The target is an HTH arsR-type domain-containing protein from Conyzicola: MVNAFKVLSHPIRFRIVEILASGEHRSGTLSDAITGNYGVSRAGVSKHLAILRNEGWIDYHGDASSRWYFLTSEVWSKIDVDVSWLKYLWERRSNYIGE

The starting design is a 79-residue minibinder: NEEEDESEAIEPLLEFLAKFRVRMEEDSDDDNLVADFVDSFAEYLKKNVKSKKLQKKLKDLFLSLVAAYVDIYDEEENQ

Predicted structure:
Amino acid sequence: MVNAFKVLSHPIRFRIVEILASGEHRSGTLSDAITGNYGVSRAGVSKHLAILRNEGWIDYHGDASSRWYFLTSEVWSKIDVDVSWLKYLWERRSNYIGE
Amino acid sequence: NEEEDESEAIEPLLEFLAKFRVRMEEDSDDDNLVADFVDSFAEYLKKNVKSKKLQKKLKDLFLSLVAAYVDIYDEEENQ
Repeated sequence: MVNAFKVLSHPIRFRIVEILASGEHRSGTLSDAITGNYGVSRAGVSKHLAILRNEGWIDYHGDASSRWYFLTSEVWSKIDVDVSWLKYLWERRSNYIGE
Repeated sequence: NEEEDESEAIEPLLEFLAKFRVRMEEDSDDDNLVADFVDSFAEYLKKNVKSKKLQKKLKDLFLSLVAAYVDIYDEEENQ
């Protein structure tokens, strides 16, 4: 499983997650919001959508002419797991060495 | 065996990549192009590869290669 920090490390993927956090969007709307600002083709945006979907962060519904992307319900738990691991290590840092 | 099954899936993977390349050159503005090809290859794998573990490995590989091609295409268009 690829960790959440690696998934979000790409500015375009982070931007897609930001946009979808506010609701579902069509693929064309996502492409319009991203291509000019990040210097990528619409296929480049489609690539990042496919990466996010392959990792289980997003999915779509609808037909070939109207695909609506949304964040999956697991997205926040994926982030929380990786953050919680680092916080766990931080909370134990003095106990392991000093105790 | 999985090594033999994996080897036999390489030619179909390359055929899907070749078709993707043609479509990319014809219409790089298709918002659904990558999703369509990933889904089509996943359906091929579901019908032709028994192991779900191998299906995921091959799907991940296909997406990696598609992504690399898109990156090269975008770099050439931005020069």

The site centers on a target helix running from Arg42 to Asn54, where nonpolar Ala43, Ala50 and Ile51 sit among polar and positively charged side chains. The target's Ser27, Tyr60 and Arg67 flank it. The binder meets this surface mainly with its second and third helices and the loop after its first.

Every structure and outcome here comes from computation, and none from measurement. Each mutant is built on the running best, initially the starting design, and compared with it.

## Ser28Glu/Asp31Tyr

In the binder's loop, Ser28 grazes target Arg42 and Ala43, while Asp31 forms a salt bridge with target Arg42 and a hydrogen bond with target Ser31. Would Ser28Glu/Asp31Tyr be worth keeping?

No, predicted binding declines. Tyr31 lies against target Gly28, Ser31 and Arg42, and binder Asp29 takes over the salt bridge. The tyrosine hydrogen-bonds to that arginine, but an acid may suit the spot better.

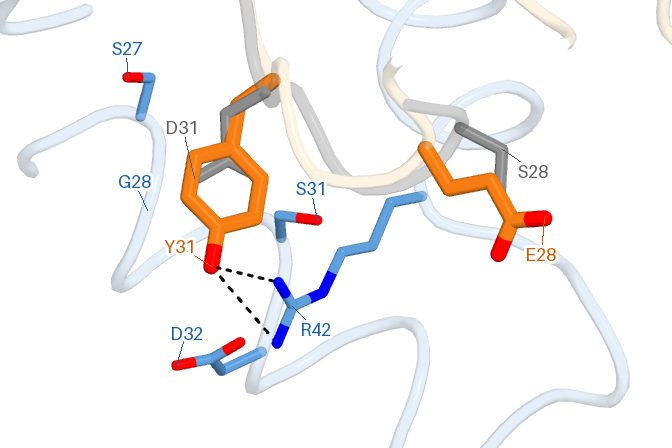
Ser28Glu/Asp31Tyr near target Ser31 and Arg42, with old side chains gray, new ones orange and target residues blue. Throughout, dashed lines are the polar contacts of just the one model drawn; the description keeps to bonds found in a majority of the models.

## Asp60Asn/Leu63Trp

On the binder's third helix, Asp60 hydrogen-bonds to target Asn54, and Leu63 nestles against target Ala50, Ile51 and Asn54. Is Asp60Asn/Leu63Trp stronger, weaker or unchanged?

Much weaker, by prediction, and the binder cannot be placed reliably. Tryptophan is probably too bulky for the leucine's space, though either mutation could contribute.

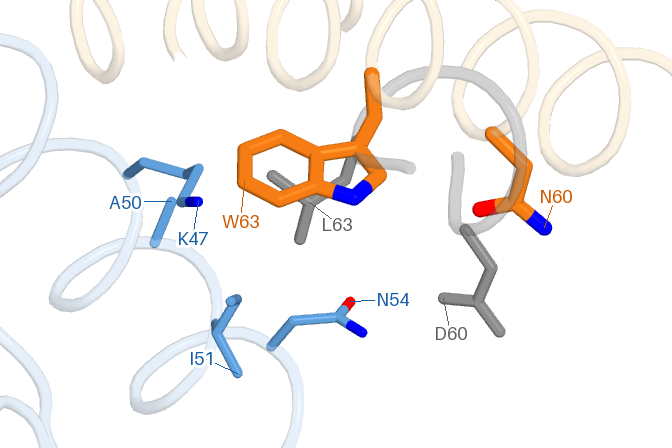
Asp60Asn/Leu63Trp beside target Ala50, Ile51 and Asn54.

## Ala35Lys/Lys59Arg

Ala35, on the binder's second helix, brushes target Ser46, Tyr60, Arg67 and Tyr69. Lys59, on its third, just reaches target Asn54. Is it true that Ala35Lys/Lys59Arg favors binding?

No, it is predicted to disfavor binding heavily, and no convincing complex emerges. Lys35 may be both crowded and repelled by nearby target arginines.

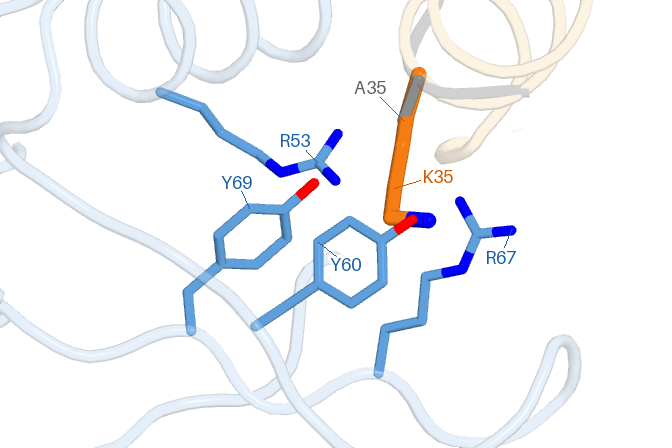
Ala35Lys overlaid on the earlier pose, with target Arg53, Tyr60 and Arg67.

## Asp36Leu/Lys59Pro

The binder's second-helix Asp36 forms a salt bridge with target Arg67, while its Lys59 skims target Asn54. Does Asp36Leu/Lys59Pro bring stronger binding?

No, modelled binding weakens sharply. The binder shifts, neither new residue keeps a consistent contact, and its Val70 leaves target Ala43. Proline lacks the backbone NH that helices rely on, so it may distort the third helix.

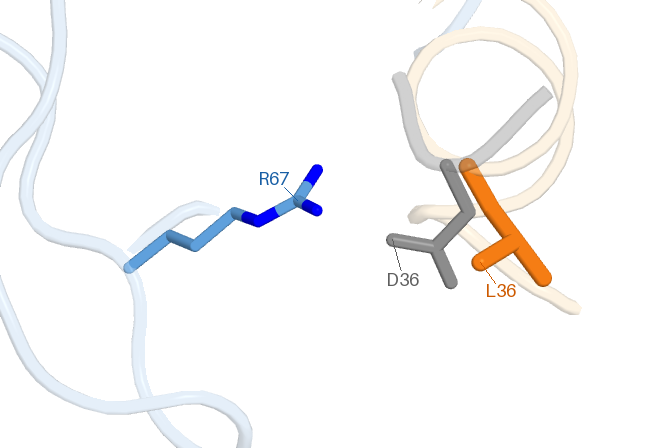
Asp36Leu beside target Arg67.

## Met24Gly/Val34His

Met24, on the binder's first helix, rests on target Ala43. Val34, on its second, fits against target Ser46, Lys47 and Ala50, with a backbone hydrogen bond to that serine. Is Met24Gly/Val34His an improvement?

No, it is a large predicted step backward, with no dependable pose. Histidine may not fit where valine does, and glycine could loosen the first helix.

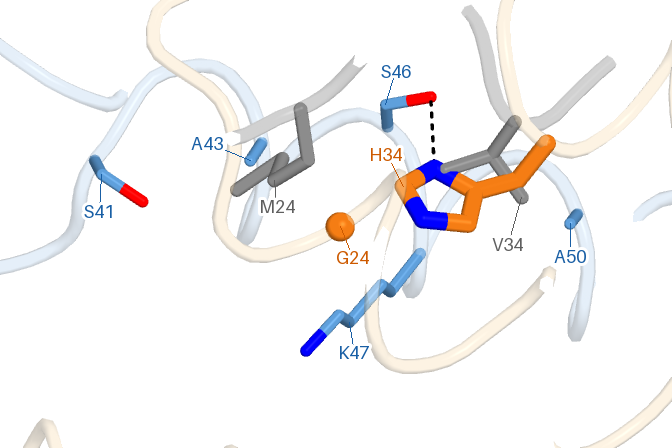
Met24Gly/Val34His with target Ala43, Ser46, Lys47 and Ala50.

## Val34Trp/Lys59Tyr

Binder Val34 sits directly on the target's central helix, whereas binder Lys59 hardly meets target Asn54. Does Val34Trp/Lys59Tyr gain or lose affinity?

It loses a great deal of predicted affinity, and its placement becomes uncertain. The tryptophan is the likelier cause, since its large ring could hold the helices apart.

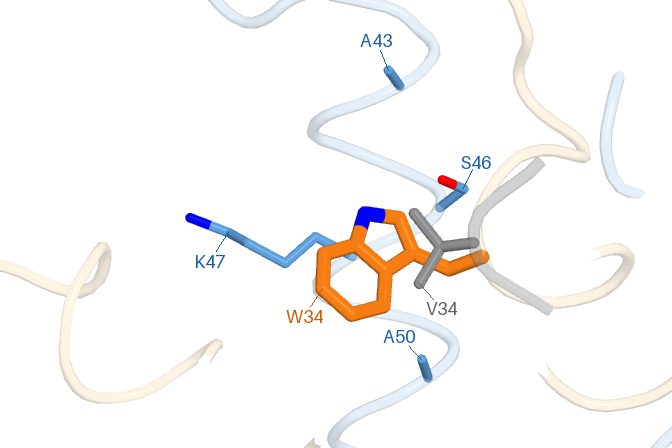
Val34Trp against target Ser46, Lys47 and Ala50.

## Val34Arg/Asp36Trp

Binder Val34 touches target Lys47 and its neighbors, and binder Asp36 pairs with target Arg67. Would Val34Arg/Asp36Trp be worth adopting?

No, computed binding falls steeply, leaving no trustworthy arrangement. Adding a positive charge while removing a negative one probably suits this basic surface poorly, as may the extra bulk.

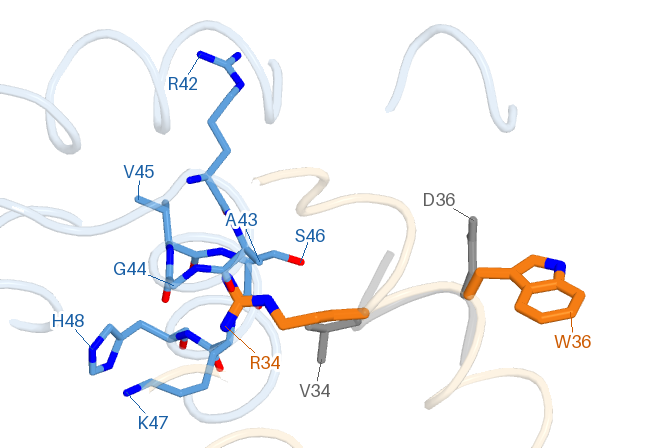
Val34Arg/Asp36Trp superimposed on the earlier pose, with target Arg42 through His48.

## Asp29Gln/Asp36Arg

The binder's loop residue Asp29 leans on target Arg42, and its Asp36 bridges to target Arg67. Where does Asp29Gln/Asp36Arg belong: stronger, weaker or no change?

Essentially no change is predicted, so the running best stays. Gln29 still leans on target Arg42, Arg36 only grazes target Arg67, and binder Val70 loses target Ala43. Binder Asp39 picks up a salt bridge to target Arg67, which may cushion the charge reversal.

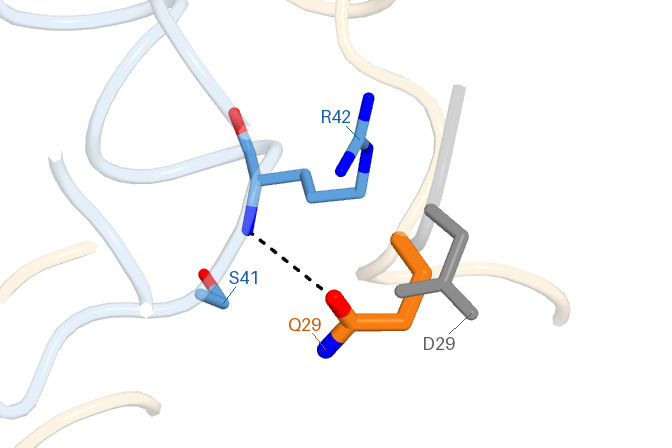
Asp29Gln near target Ser41 and Arg42.

## Met24Gln/Asp60Ser

Binder Met24 covers target Ala43, and binder Asp60 hydrogen-bonds to target Asn54. Would Met24Gln/Asp60Ser favor binding?

Yes, predicted binding improves, and this mutant becomes the running best. Ser60 keeps the hydrogen bond, so that contact needs no charge. Gln24 only brushes target Ala43, and binder Asp31 now also touches target Gly28. These small changes do not clearly explain the gain, and neither mutation can claim it alone.

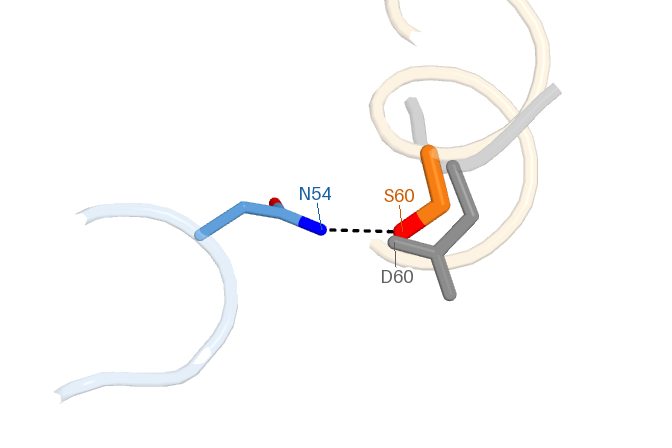
Asp60Ser beside target Asn54.

## Asp36Thr/Leu63Arg

Binder Asp36 still pairs with target Arg67, and binder Leu63 covers target Ala50 and Ile51. Does Asp36Thr/Leu63Arg strengthen binding over the new running best?

No, binding is expected to be far weaker, with no well-defined complex. Since losing Asp36 is tolerable in Asp29Gln/Asp36Arg, suspicion falls on Arg63, a long, charged side chain on a nonpolar patch.

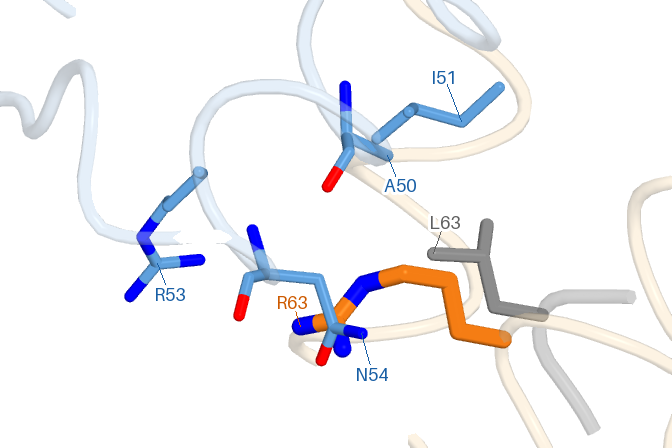
Leu63Arg placed on the earlier pose, with target Ala50, Ile51, Arg53 and Asn54.

## Asp31Tyr/Ala35Ser

Binder Asp31 touches target Ser27, Gly28 and Ser31 and pairs with target Arg42, while binder Ala35 skims target Ser46, Arg67 and Tyr69. Does Asp31Tyr/Ala35Ser improve on the running best?

No, it is a major predicted setback. Ser35 hydrogen-bonds to target Arg67, and Tyr31 spreads over the aspartate's former partners. The new contacts apparently fail to repay the lost salt bridge, and serine may be too polar here.

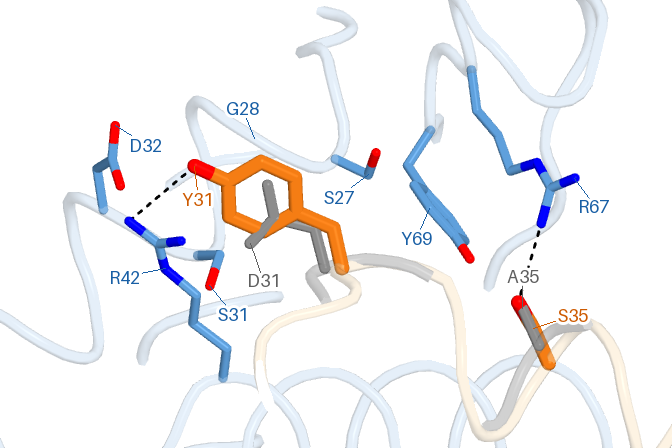
Asp31Tyr/Ala35Ser with target Ser27, Arg42, Arg67 and Tyr69.

## Asp31Tyr/Asp39Gln

Binder Asp31 pairs with target Arg42. On the binder's second helix, Asp39 bridges to target Arg53 and Arg67 and hydrogen-bonds to target Tyr60. Does affinity rise or fall with Asp31Tyr/Asp39Gln?

Computed affinity falls a long way, and no reliable pose remains. The earlier Tyr31 mutants both keep a pose, which hints that the charge of Asp39 matters.

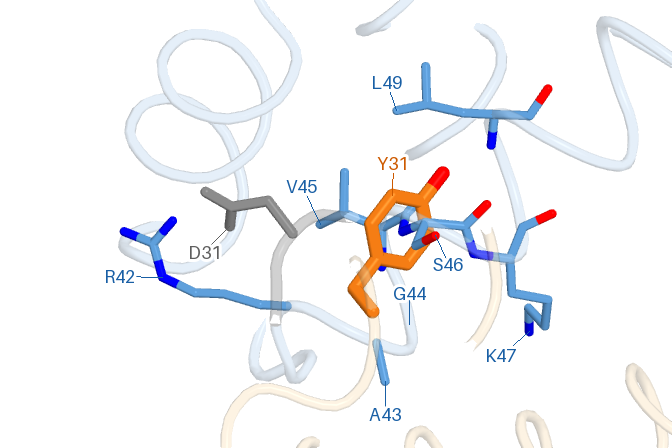
Asp31Tyr overlaid on the earlier pose, near target Arg42, Ser46 and Leu49.

## Asp29Arg/Ala35Lys

Binder Asp29 now only grazes target Arg42, and binder Ala35 sits lightly by target Arg67 and Tyr69. Is Asp29Arg/Ala35Lys one to keep?

No, predicted binding drops severely, and the binder has no clear placement. Both mutations bring positive charge toward target arginines, making repulsion a plausible cause.

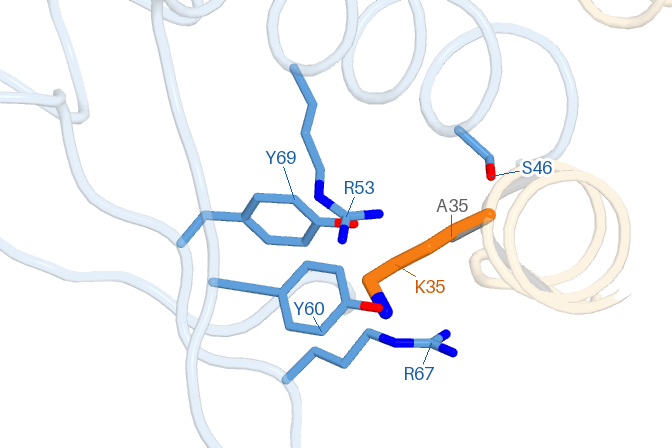
Ala35Lys superimposed on the earlier pose, among target Arg53, Tyr60, Arg67 and Tyr69.

## Asp30Glu/Val34Arg

Asp30, in the binder's loop, just reaches target Arg42, while binder Val34 presses on target Ser46, Lys47 and Ala50. Does Asp30Glu/Val34Arg make a stronger, weaker or equivalent binder?

A much weaker one is predicted, without a credible pose. Glu30 is a conservative change, so Arg34 is the likelier problem, matching the other mutants that enlarge this valine.

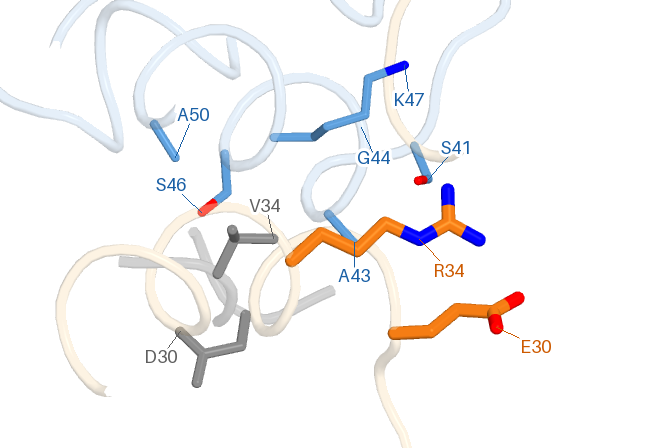
Asp30Glu/Val34Arg placed on the earlier pose, with target Ser46, Lys47 and Ala50.

## Ser28Ala/Val70Glu

Binder Ser28 brushes target Arg42 and Ala43. Val70, on the binder's third helix, lies against target Ala43 and Lys47. Is it fair to say Ser28Ala/Val70Glu favors binding?

No, modelled binding suffers greatly, and the complex is uncertain. Even beside a lysine, glutamate may cost too much to strip of water where valine makes a nonpolar contact.

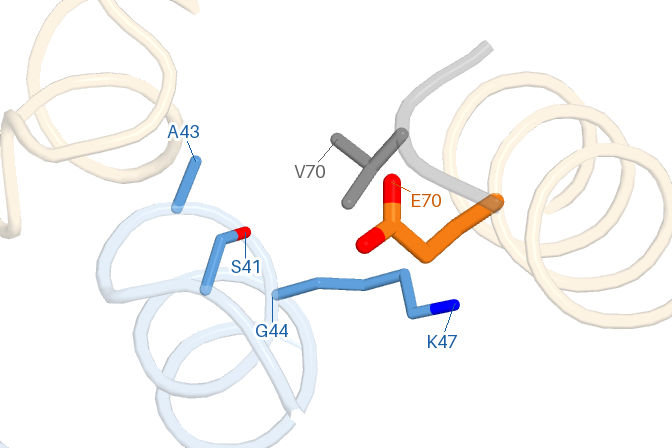
Val70Glu beside target Ala43 and Lys47.

## Asp31Glu/Ala35Val

Binder Asp31 holds target Arg42 by a salt bridge and target Ser31 by a hydrogen bond, while binder Ala35 makes only glancing contacts. Does Asp31Glu/Ala35Val produce stronger binding?

Yes, stronger binding is predicted, making this the running best. Glu31 keeps the salt bridge and hydrogen-bonds to target Ser27 and the backbone of target Gly28. Val35 settles against target Leu49, Ala50 and Tyr60, and both new residues make backbone hydrogen bonds to target Ser46. The longer acid, the better-filled nonpolar space or both may be responsible.

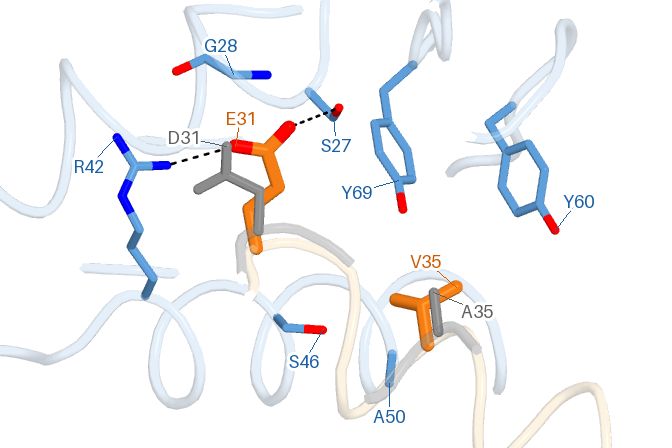
Asp31Glu/Ala35Val with target Ser27, Arg42, Ser46, Ala50 and Tyr60.

## Glu31Asp/Asp36Gly

Binder Glu31 engages target Ser27, Gly28, Arg42 and Ser46, and binder Asp36 pairs with target Arg67. Is Glu31Asp/Asp36Gly a step forward?

No, it is a predicted step back. Asp31 keeps its salt bridge but loses the hydrogen bonds to target Ser27 and Ser46. Gly36 hardly meets target Arg67, though binder Asn32 gains a hydrogen bond there. Shorter reach, lost charge and a more flexible helix could each contribute.

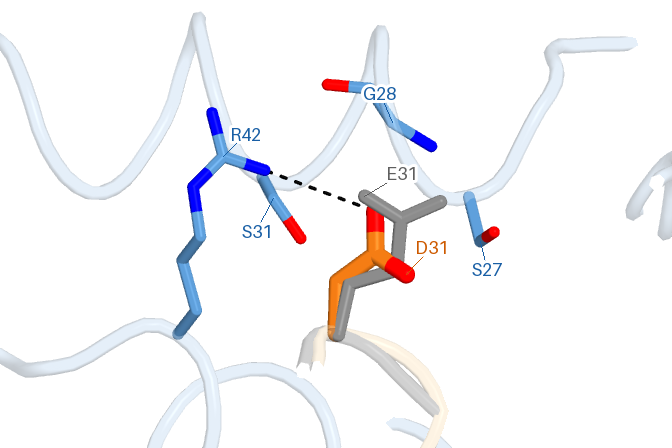
Glu31Asp near target Ser27, Gly28 and Arg42.

## What this target wants

The overall best design carries Met24Gln/Asp31Glu/Ala35Val/Asp60Ser and is predicted to bind far better than the start, with a confidently modelled interface: NEEEDESEAIEPLLEFLAKFRVRQEEDSDDENLVVDFVDSFAEYLKKNVKSKKLQKKLKSLFLSLVAAYVDIYDEEENQ

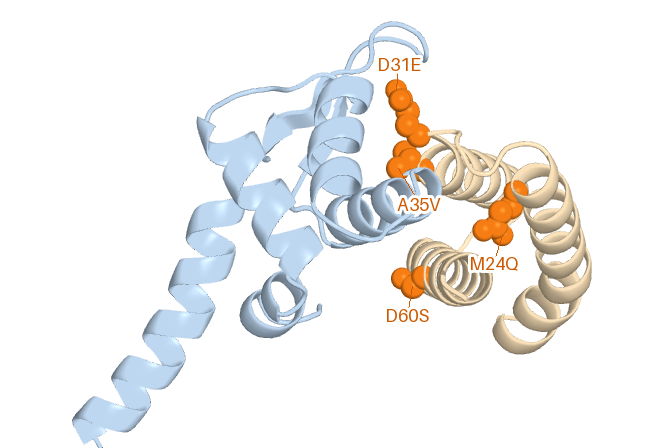
The final complex, with the target pale blue, the binder pale orange and side chains changed from the start as orange spheres.

The predictions favor modestly sized nonpolar side chains along the target's central helix. Binder Val34, Val35 and Leu63 surround target Ala50, while binder Ala67 and Val70 rest on target Lys47.

Around that core, they favor acids facing the target's positive charges: binder Glu31, Asp36, Asp39 and Asp71 pair with target Arg42, Arg67, Arg53 and Lys47, respectively. Of the acids tested here, Asp36 looks the most negotiable. Hydrogen-bonding side chains complete the edges, with binder Lys59 and Ser60 reaching target Asn54 and binder Asp74 reaching target Ser41.

Because the mutations come in pairs, lessons about single positions remain inferences. Still, the predictions favor a binder that avoids large or positive side chains at 34 and 63, lysine at 35, tyrosine at 31, loss of the acid at 39 and proline within the third helix. Even on this basic surface, they favor keeping position 70 nonpolar over adding another acid.